# Mutating a minibinder against the mRNA interferase YafQ

The target is the bacterial mRNA interferase YafQ.

Target sequence: MKHIRRSTQFKKDYKGAKKSGKNLAELQKVIYQLAAGKQLEPSYNDHPLLGNYRGCRECHIEPDWLLIYKTKETELALVRTGSHSELF

Starting binder sequence: MKKLLRKLIKYIKKAIKLVKKGEAAEKKLKKALRKVEKTGSDLIEKYGEGEFYVKMAKVVVNAADIRTKKLSLKEKLKAAREMLEIAEESLKAA

This is the structural model for those sequences.
């Protein structure tokens, strides 16, 4: 299992998702799988990002609810979570 | 942290008792599991770093699975006991 590191902005994004009533269990399900080094099911549309998020990956918790993350050998860095319009 | 972990354990123990009673307690079970999810989400918000995040994420996922999926009694009890083990270990370490 990789260790979780949260960015300052991810902490704010998480609070926002919680306040807006998002299903946080679905977020944790994805994060748990990523921390275990598992490949996500195709429906999550997991792929690398370019530009400002170069070196990060994105997956879809829901169609318009994204998780931006970066994996390292022993660490899973949680960068951002939110809608396309919020993150881009 | 200890106060929230004790609260989490209280709700998990209630959920285990209700799983054992079967379908007659289904409404009460779902309510208890929603409280486990909320308390676990609060712990993640406040203290979710490193290994602790992963532990609480597993608790939240298991609670949601028991609440929403068609699991056998054996599967529900296994998931609930895992939640309790994780939460009690975390409380001792806190």
């Amino acid at each position: 299992m990789k260790h979780i590191r949260r960015s300052t902005q991810f902490k704010k994004d998480y609070k926002g998702a919680k306040k807006s009533g998002k299903n946080l269990a679905e977020l944790q399900k994805v994060i748990y799988q990523l921390a275990a080094g598992k490949q996500l099911e195709p429906s999550y549309n997991d792929h690398p990002l370019l530009g400002n998020y170069r070196g990060c990956r994105e997956c879809h918790i829901e169609p318009d609810w994204l998780l931006i993350y970066k994996t390292k050998e022993t660490e899973l860095a949680l960068v951002r979570t939110g809608s396309h319009s919020e993150l881009f | 942290m200890k106060k929230l972990l004790r609260k989490l354990i209280k709700y998990i123990k209630k959920a285990i008792k209700l799983v054992k009673k079967g379908e007659a307690a289904e409404k009460k079970l779902k309510k208890a599991l929603r409280k486990v999810e909320k308390t676990g989400s609060d712990l993640i918000e406040k203290y979710g770093e490193g290994e602790f995040y992963v532990k609480m994420a597993k608790v939240v996922v298991n609670a949601a699975d028991i609440r929403t999926k068609k699991l056998s009694l054996k599967e529900k009890l296994k998931a609930a006991r895992e939640m309790l083990e994780i939460a009690e270990e975390s409380l001792k370490a806190a």

None of these binders has been made or tested; all structures and binding effects are computed predictions.

1. In the presence of Asp42Gln and Glu45Thr, predicted binding appears greatly diminished relative to the starting design. Both original residues lie on binder helix 2 and form salt bridges with target Lys18. Gln42 only grazes that lysine, while Thr45 keeps contact with target Arg6 and Lys15 but loses Tyr14 and Lys18. This basic patch probably needs acidic partners. The starting design remains the current lead.

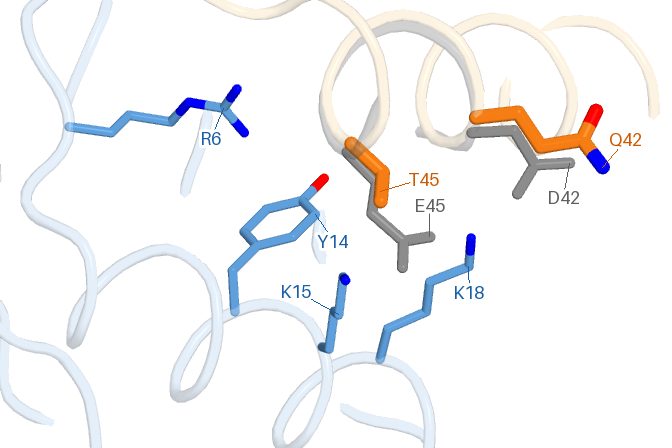
Glu45Thr and Asp42Gln near target Arg6, Tyr14, Lys15 and Lys18, with old side chains gray, new ones orange and target residues blue. Throughout, dashed lines are the polar contacts of just the one model drawn; the text goes by what most predictions agree on, which may be fewer bonds.

2. Tyr53Trp — predicted call: far worse. Tyr53, on binder helix 3, nestles among target Ile4, Arg6, Gln28, Ile31 and Leu78 and hydrogen-bonds to Gln28. With tryptophan, the binder cannot be placed reliably on the target. The larger ring is probably too bulky for this pocket, and the variant is dropped.

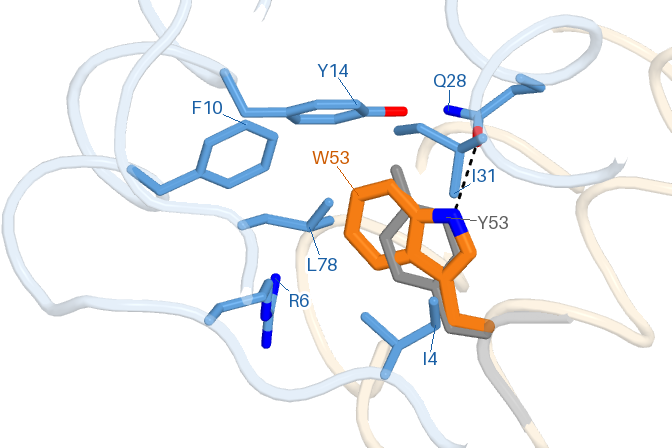
Tyr53Trp among target Ile4, Arg6, Gln28, Ile31 and Leu78.

3. Bearing Ala24Ile and Asn62Leu, the binder is predicted to bind much more strongly. Neither position 24, in a loop, nor position 62, on helix 3, touches the target consistently before or after. Binder Lys69 no longer sits near the like-charged target Lys29, but the contacts otherwise leave the gain unexplained. The more hydrophobic side chains may stabilize the binder's own fold. This variant becomes the current lead.

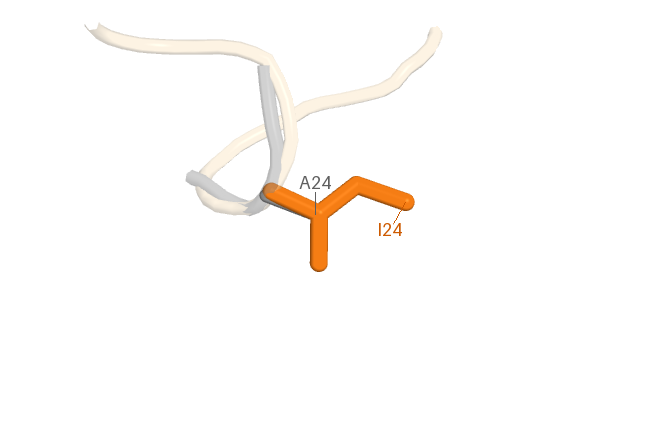
Ala24Ile, with no target residue near enough to be drawn.

4. With Ala57Asn and Lys58Trp present, modelled binding appears sharply diminished. In the current lead, these helix 3 residues rest against target Gln28 and Tyr32, respectively. The variant has no dependable bound structure. Larger side chains may hold the two helices apart, though either mutation could be responsible, and neither is kept.

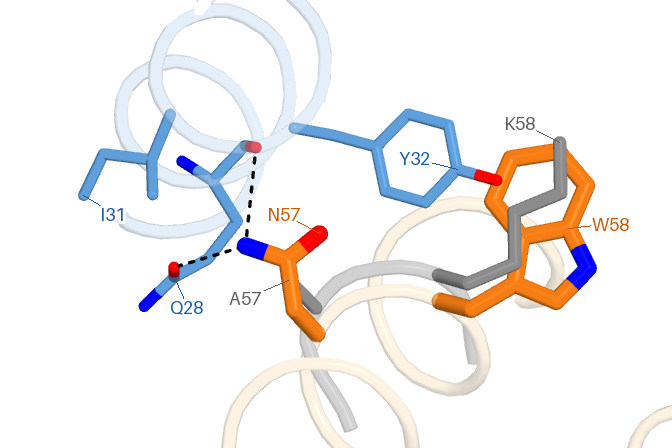
Ala57Asn and Lys58Trp beside target Gln28, Ile31 and Tyr32.

5. Tyr53Phe — computed call: worse. Phenylalanine still fits against target Ile4, Arg6, Ile31 and Leu78, but it loses contact with Gln28, including the hydrogen bond. Because only a hydroxyl is removed, the comparison suggests that this polar link adds to what the ring provides. The binder keeps Tyr53.

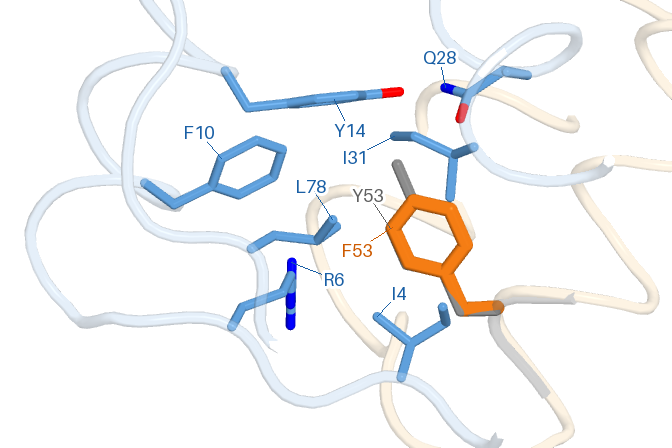
Tyr53Phe surrounded by target Ile4, Arg6, Gln28, Ile31 and Leu78.

6. Carrying Val54Phe and Val61Asn, the binder is expected to bind far less strongly. On helix 3, Val54 touches target Ile4 and Tyr32, and Val61 lies against target Gln28 and Lys29. No reliable complex emerges for the variant, which is discarded. Crowding at position 54, loss of nonpolar surface at position 61, or both could account for this.

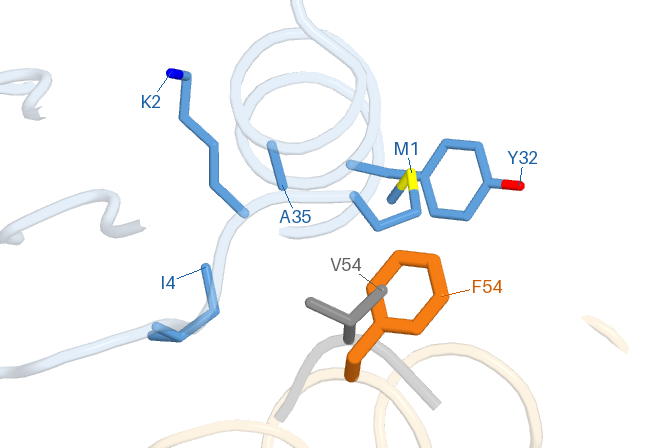
Val54Phe near target Met1, Ile4, Tyr32 and Ala35.

7. In the presence of Val60Ile, predicted binding appears enhanced. This helix 3 position meets target Ala25 and Gln28 both before and after. Isoleucine keeps valine's branched, nonpolar character and adds a carbon, so it plausibly fills the same space more snugly. Ile60 joins the current lead.

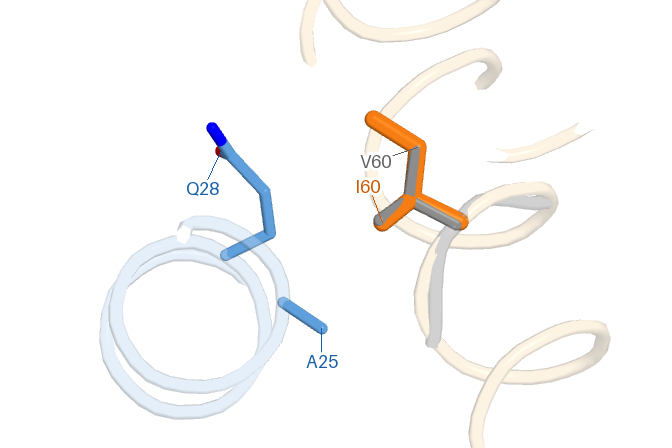
Val60Ile next to target Ala25 and Gln28.

8. Ser41Arg — predicted call: worse. Ser41, on binder helix 2, is linked to target Tyr14 by a backbone hydrogen bond, which arginine trades for contact with target Leu24. A close approach between binder Lys38 and target Lys18 also disappears, without making up the difference. A long, positive side chain may be poorly suited to the edge of a basic patch, and serine stays.

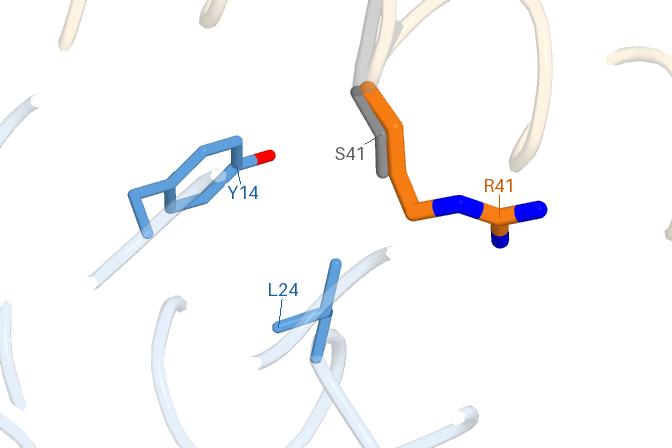
Ser41Arg with target Tyr14 and Leu24.

9. Bearing Glu37Ile and Val54Tyr, the binder binds with about the same predicted strength. Position 37, on helix 2, gives up a marginal contact with target Ala25. Tyr54 keeps target Tyr32 and exchanges Ile4 for Met1, binder Ala57 also reaches Tyr32, and binder Lys38 is no longer close to target Lys18. Gains and losses may cancel, and a ring at position 54 is evidently tolerable in this setting. Neither mutation is carried forward.

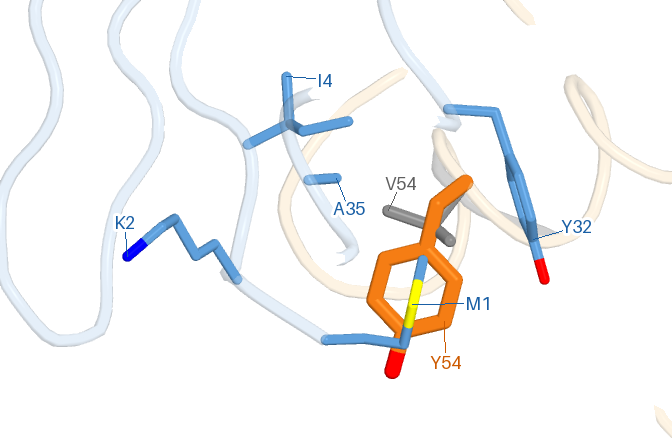
Val54Tyr beside target Met1, Ile4, Tyr32 and Ala35.

10. With Val54Leu and Ala57Thr in place, computed binding appears greatly diminished. Leu54 retains target Ile4 and reaches Met1 and Ala35, but leaves Tyr32. Thr57 touches that tyrosine and hydrogen-bonds to target Gln28, while binder Ile44 loses its contact with Gln28. New contacts thus need not mean a better fit, and here they may come from a shift in how the binder sits. The current lead stands.

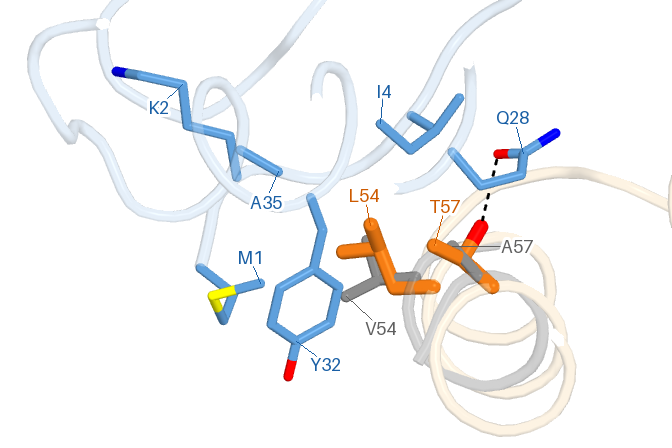
Val54Leu and Ala57Thr near target Met1, Ile4, Gln28, Tyr32 and Ala35.

11. Thr39Ile with Glu51Met — modelled call: better. Position 39, on helix 2, has no lasting target contact in either form. Glu51, on helix 3, has none either, but methionine lies against target Met1 and His3. Its flexible, nonpolar chain probably extends the interface over the target's N-terminal segment, although Ile39 could contribute through the fold. Both mutations enter the current lead.

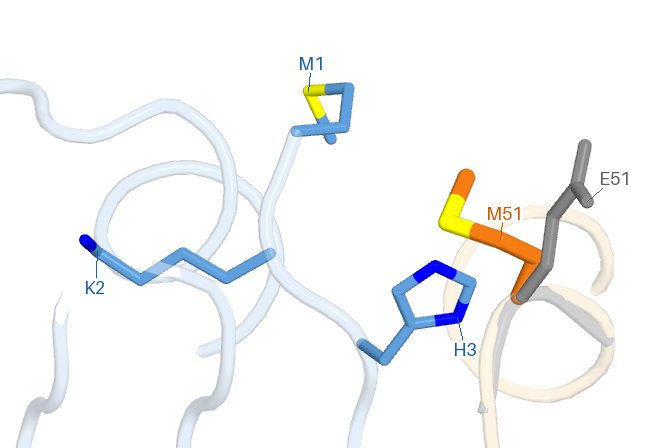
Glu51Met alongside target Met1, Lys2 and His3.

12. Bearing Met51Glu and Ala57Val, the binder is predicted to bind much less strongly. The first mutation removes the methionine that meets target Met1 and His3, and the second puts a branched side chain where alanine meets target Gln28. The bound arrangement becomes uncertain, so lost packing and crowding are only possible explanations. Met51 and Ala57 are retained.

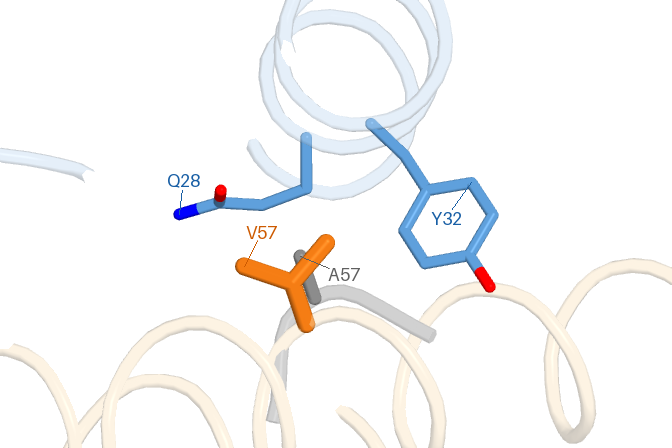
Ala57Val next to target Gln28 and Tyr32.

13. In the presence of Gly48Asp and Val54Leu, predicted binding appears strongly diminished. Asp48, in the loop between binder helices 2 and 3, forms salt bridges with target Arg6 and Lys11, and Leu54 adds target Met1 and Ala35 to valine's contacts. However, the backbone hydrogen bonds from binder positions 45 and 48 to Arg6 give way to one from Tyr47, and binder Ile44 leaves target Gln28. The rearrangement may cost more than the charge pairing returns, and the variant is set aside.

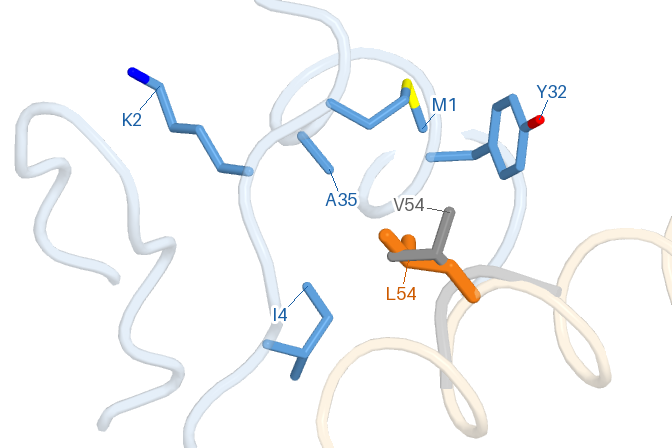
Val54Leu among target Met1, Ile4, Tyr32 and Ala35.

14. Glu45Ala with Tyr53Gln — predicted call: far worse. Ala45 still touches target Tyr14 but loses Arg6, Lys15 and the salt bridge to Lys18. Gln53 preserves the hydrogen bond to target Gln28 and contact with Ile4, yet no longer reaches Arg6, Ile31 or Leu78. A hydrogen bond alone probably cannot replace the ring, though the lost acid confounds that reading. Neither mutation is kept.

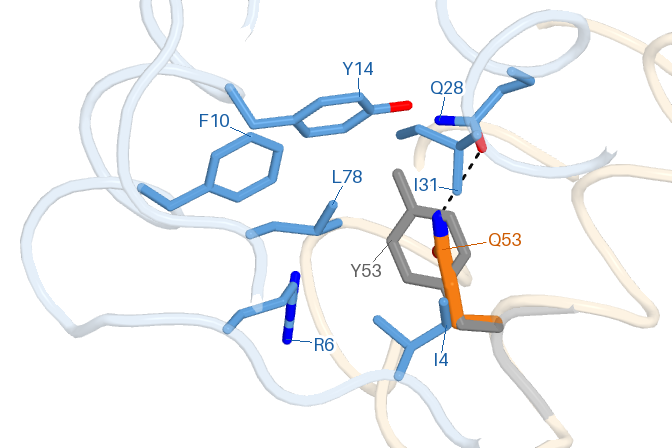
Tyr53Gln with target Ile4, Arg6, Gln28, Ile31 and Leu78.

15. Carrying Ser41Asn and Gly48Ala, the binder is expected to bind with roughly unchanged strength. Asn41 keeps the backbone hydrogen bond to target Tyr14, adds hydrogen bonds to Tyr14 and Gln28, and touches Leu24. Ala48 preserves the backbone link to target Arg6, so a methyl group seems to fit the loop. The added polar bonds may only repay the cost of displacing water. The current lead is unchanged.

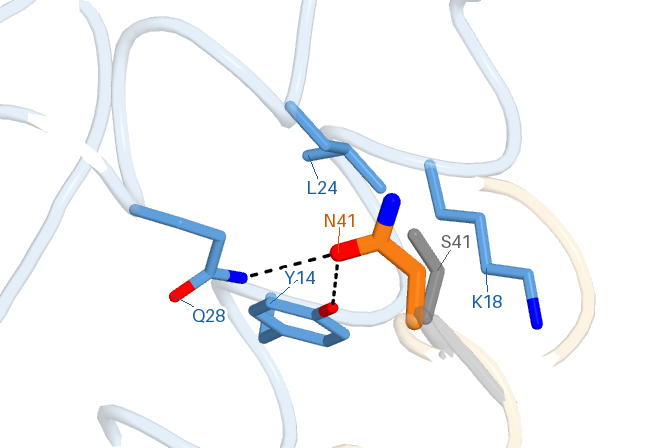
Ser41Asn near target Tyr14, Lys18, Leu24 and Gln28.

16. With Lys38Glu and Gly48Tyr present, modelled binding appears greatly diminished. Glu38, on helix 2, removes a like charge near target Lys18 but forms no steady salt bridge. Tyr48 leans on target Arg6 and Lys11, while binder positions 45 and 48 lose their backbone bonds to Arg6 and Ile44 parts from target Gln28. The same losses accompany Asp48, suggesting that larger residues here displace the loop. The variant is dropped.

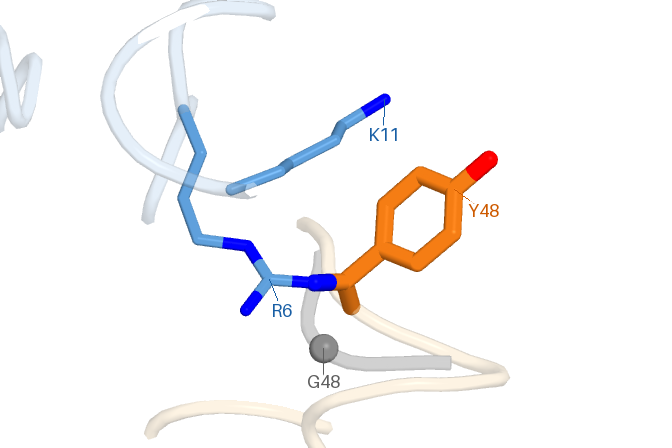
Gly48Tyr beside target Arg6 and Lys11.

17. Bearing Ile44Tyr, the binder is predicted to bind far less strongly. Ile44, on helix 2, sits against target Tyr14 and Gln28 and makes a backbone hydrogen bond to Arg6. With tyrosine, no trustworthy placement on the target is found. The long, rigid ring probably overfills a space suited to a compact aliphatic group, and isoleucine stays.

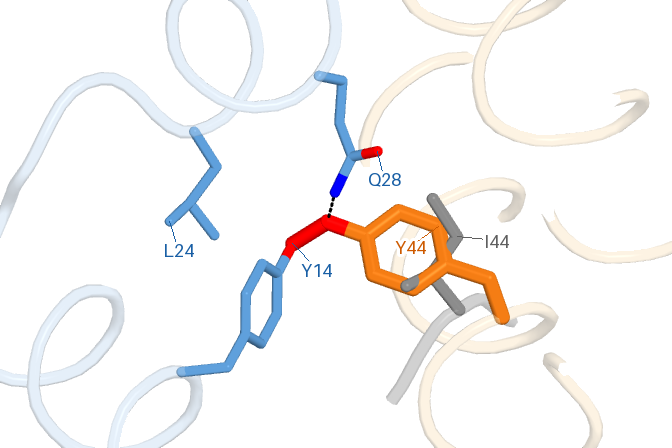
Ile44Tyr among target Tyr14, Leu24 and Gln28.

18. Lys38Gln with Glu49Gln — computed call: no clear difference. Gln38 removes the positive charge near target Lys18, while Gln49, in the binder's loop, gives up a salt bridge with target Arg6 and only brushes Ile4. Relieved repulsion may offset lost attraction, or both may matter little. Neither mutation is adopted.

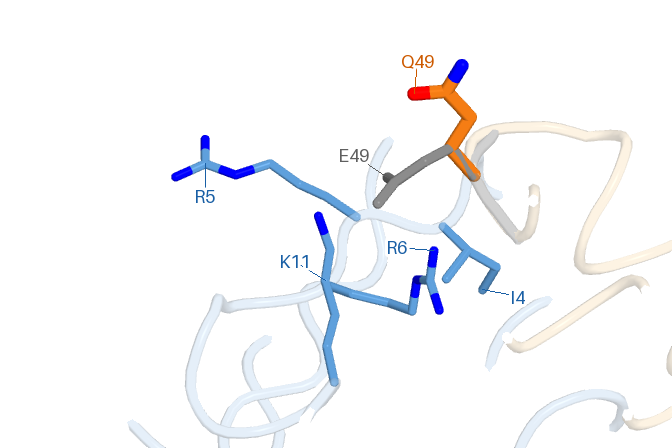
Glu49Gln near target Ile4, Arg5, Arg6 and Lys11.

The best design overall is variant 11, which carries Ala24Ile, Thr39Ile, Glu51Met, Val60Ile and Asn62Leu. It is predicted to bind far better than the starting design, and its interface is modelled with confidence.

Final binder sequence: MKKLLRKLIKYIKKAIKLVKKGEIAEKKLKKALRKVEKIGSDLIEKYGEGMFYVKMAKVIVLAADIRTKKLSLKEKLKAAREMLEIAEESLKAA

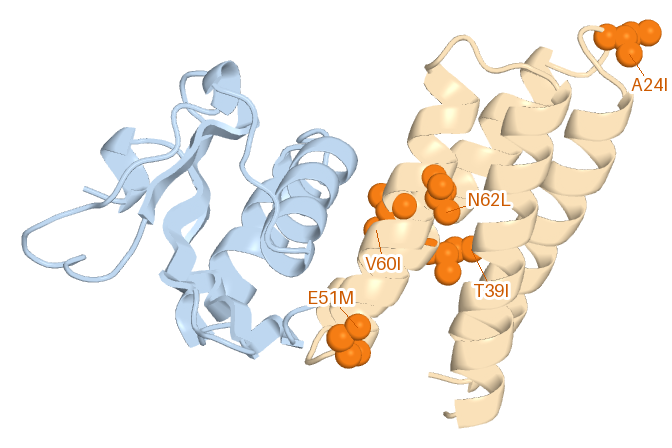
The final complex, with the target pale blue, the binder pale orange and side chains that differ from the start as orange spheres.

Against YafQ, the predictions favor an interface built from binder helices 2 and 3 and the loop between them. At its center is Tyr53, with its ring against target Ile4, Arg6, Ile31 and Leu78 and its hydroxyl bonded to Gln28. On helix 2, they favor isoleucine at 44, a small polar residue at 41, and acids at 42 and 45 facing target Lys18. Glycine or alanine at binder position 48 preserves the backbone bonds to target Arg6, close to where binder Gly50 pairs with the backbone of target Ile4.

Along helix 3, the favored pattern is valine at 54 and 61, alanine at 57, lysine at 58, isoleucine at 60 and methionine at 51. Of these, only position 60 is examined alone, and tyrosine also appears tolerable at 54. Hydrophobic residues at 24, 39 and 62 accompany predicted gains without steady target contact.

The predictions argue against larger rings at binder positions 44 and 53, removing the Tyr53 hydroxyl, and arginine at 41. On the evidence of paired mutations, they also disfavor neutralizing Asp42 and Glu45, leucine at 54, and residues larger than alanine at 48 or 57. They favor modest nonpolar additions around the edge of the interface that leave its central fit and backbone hydrogen bonds intact.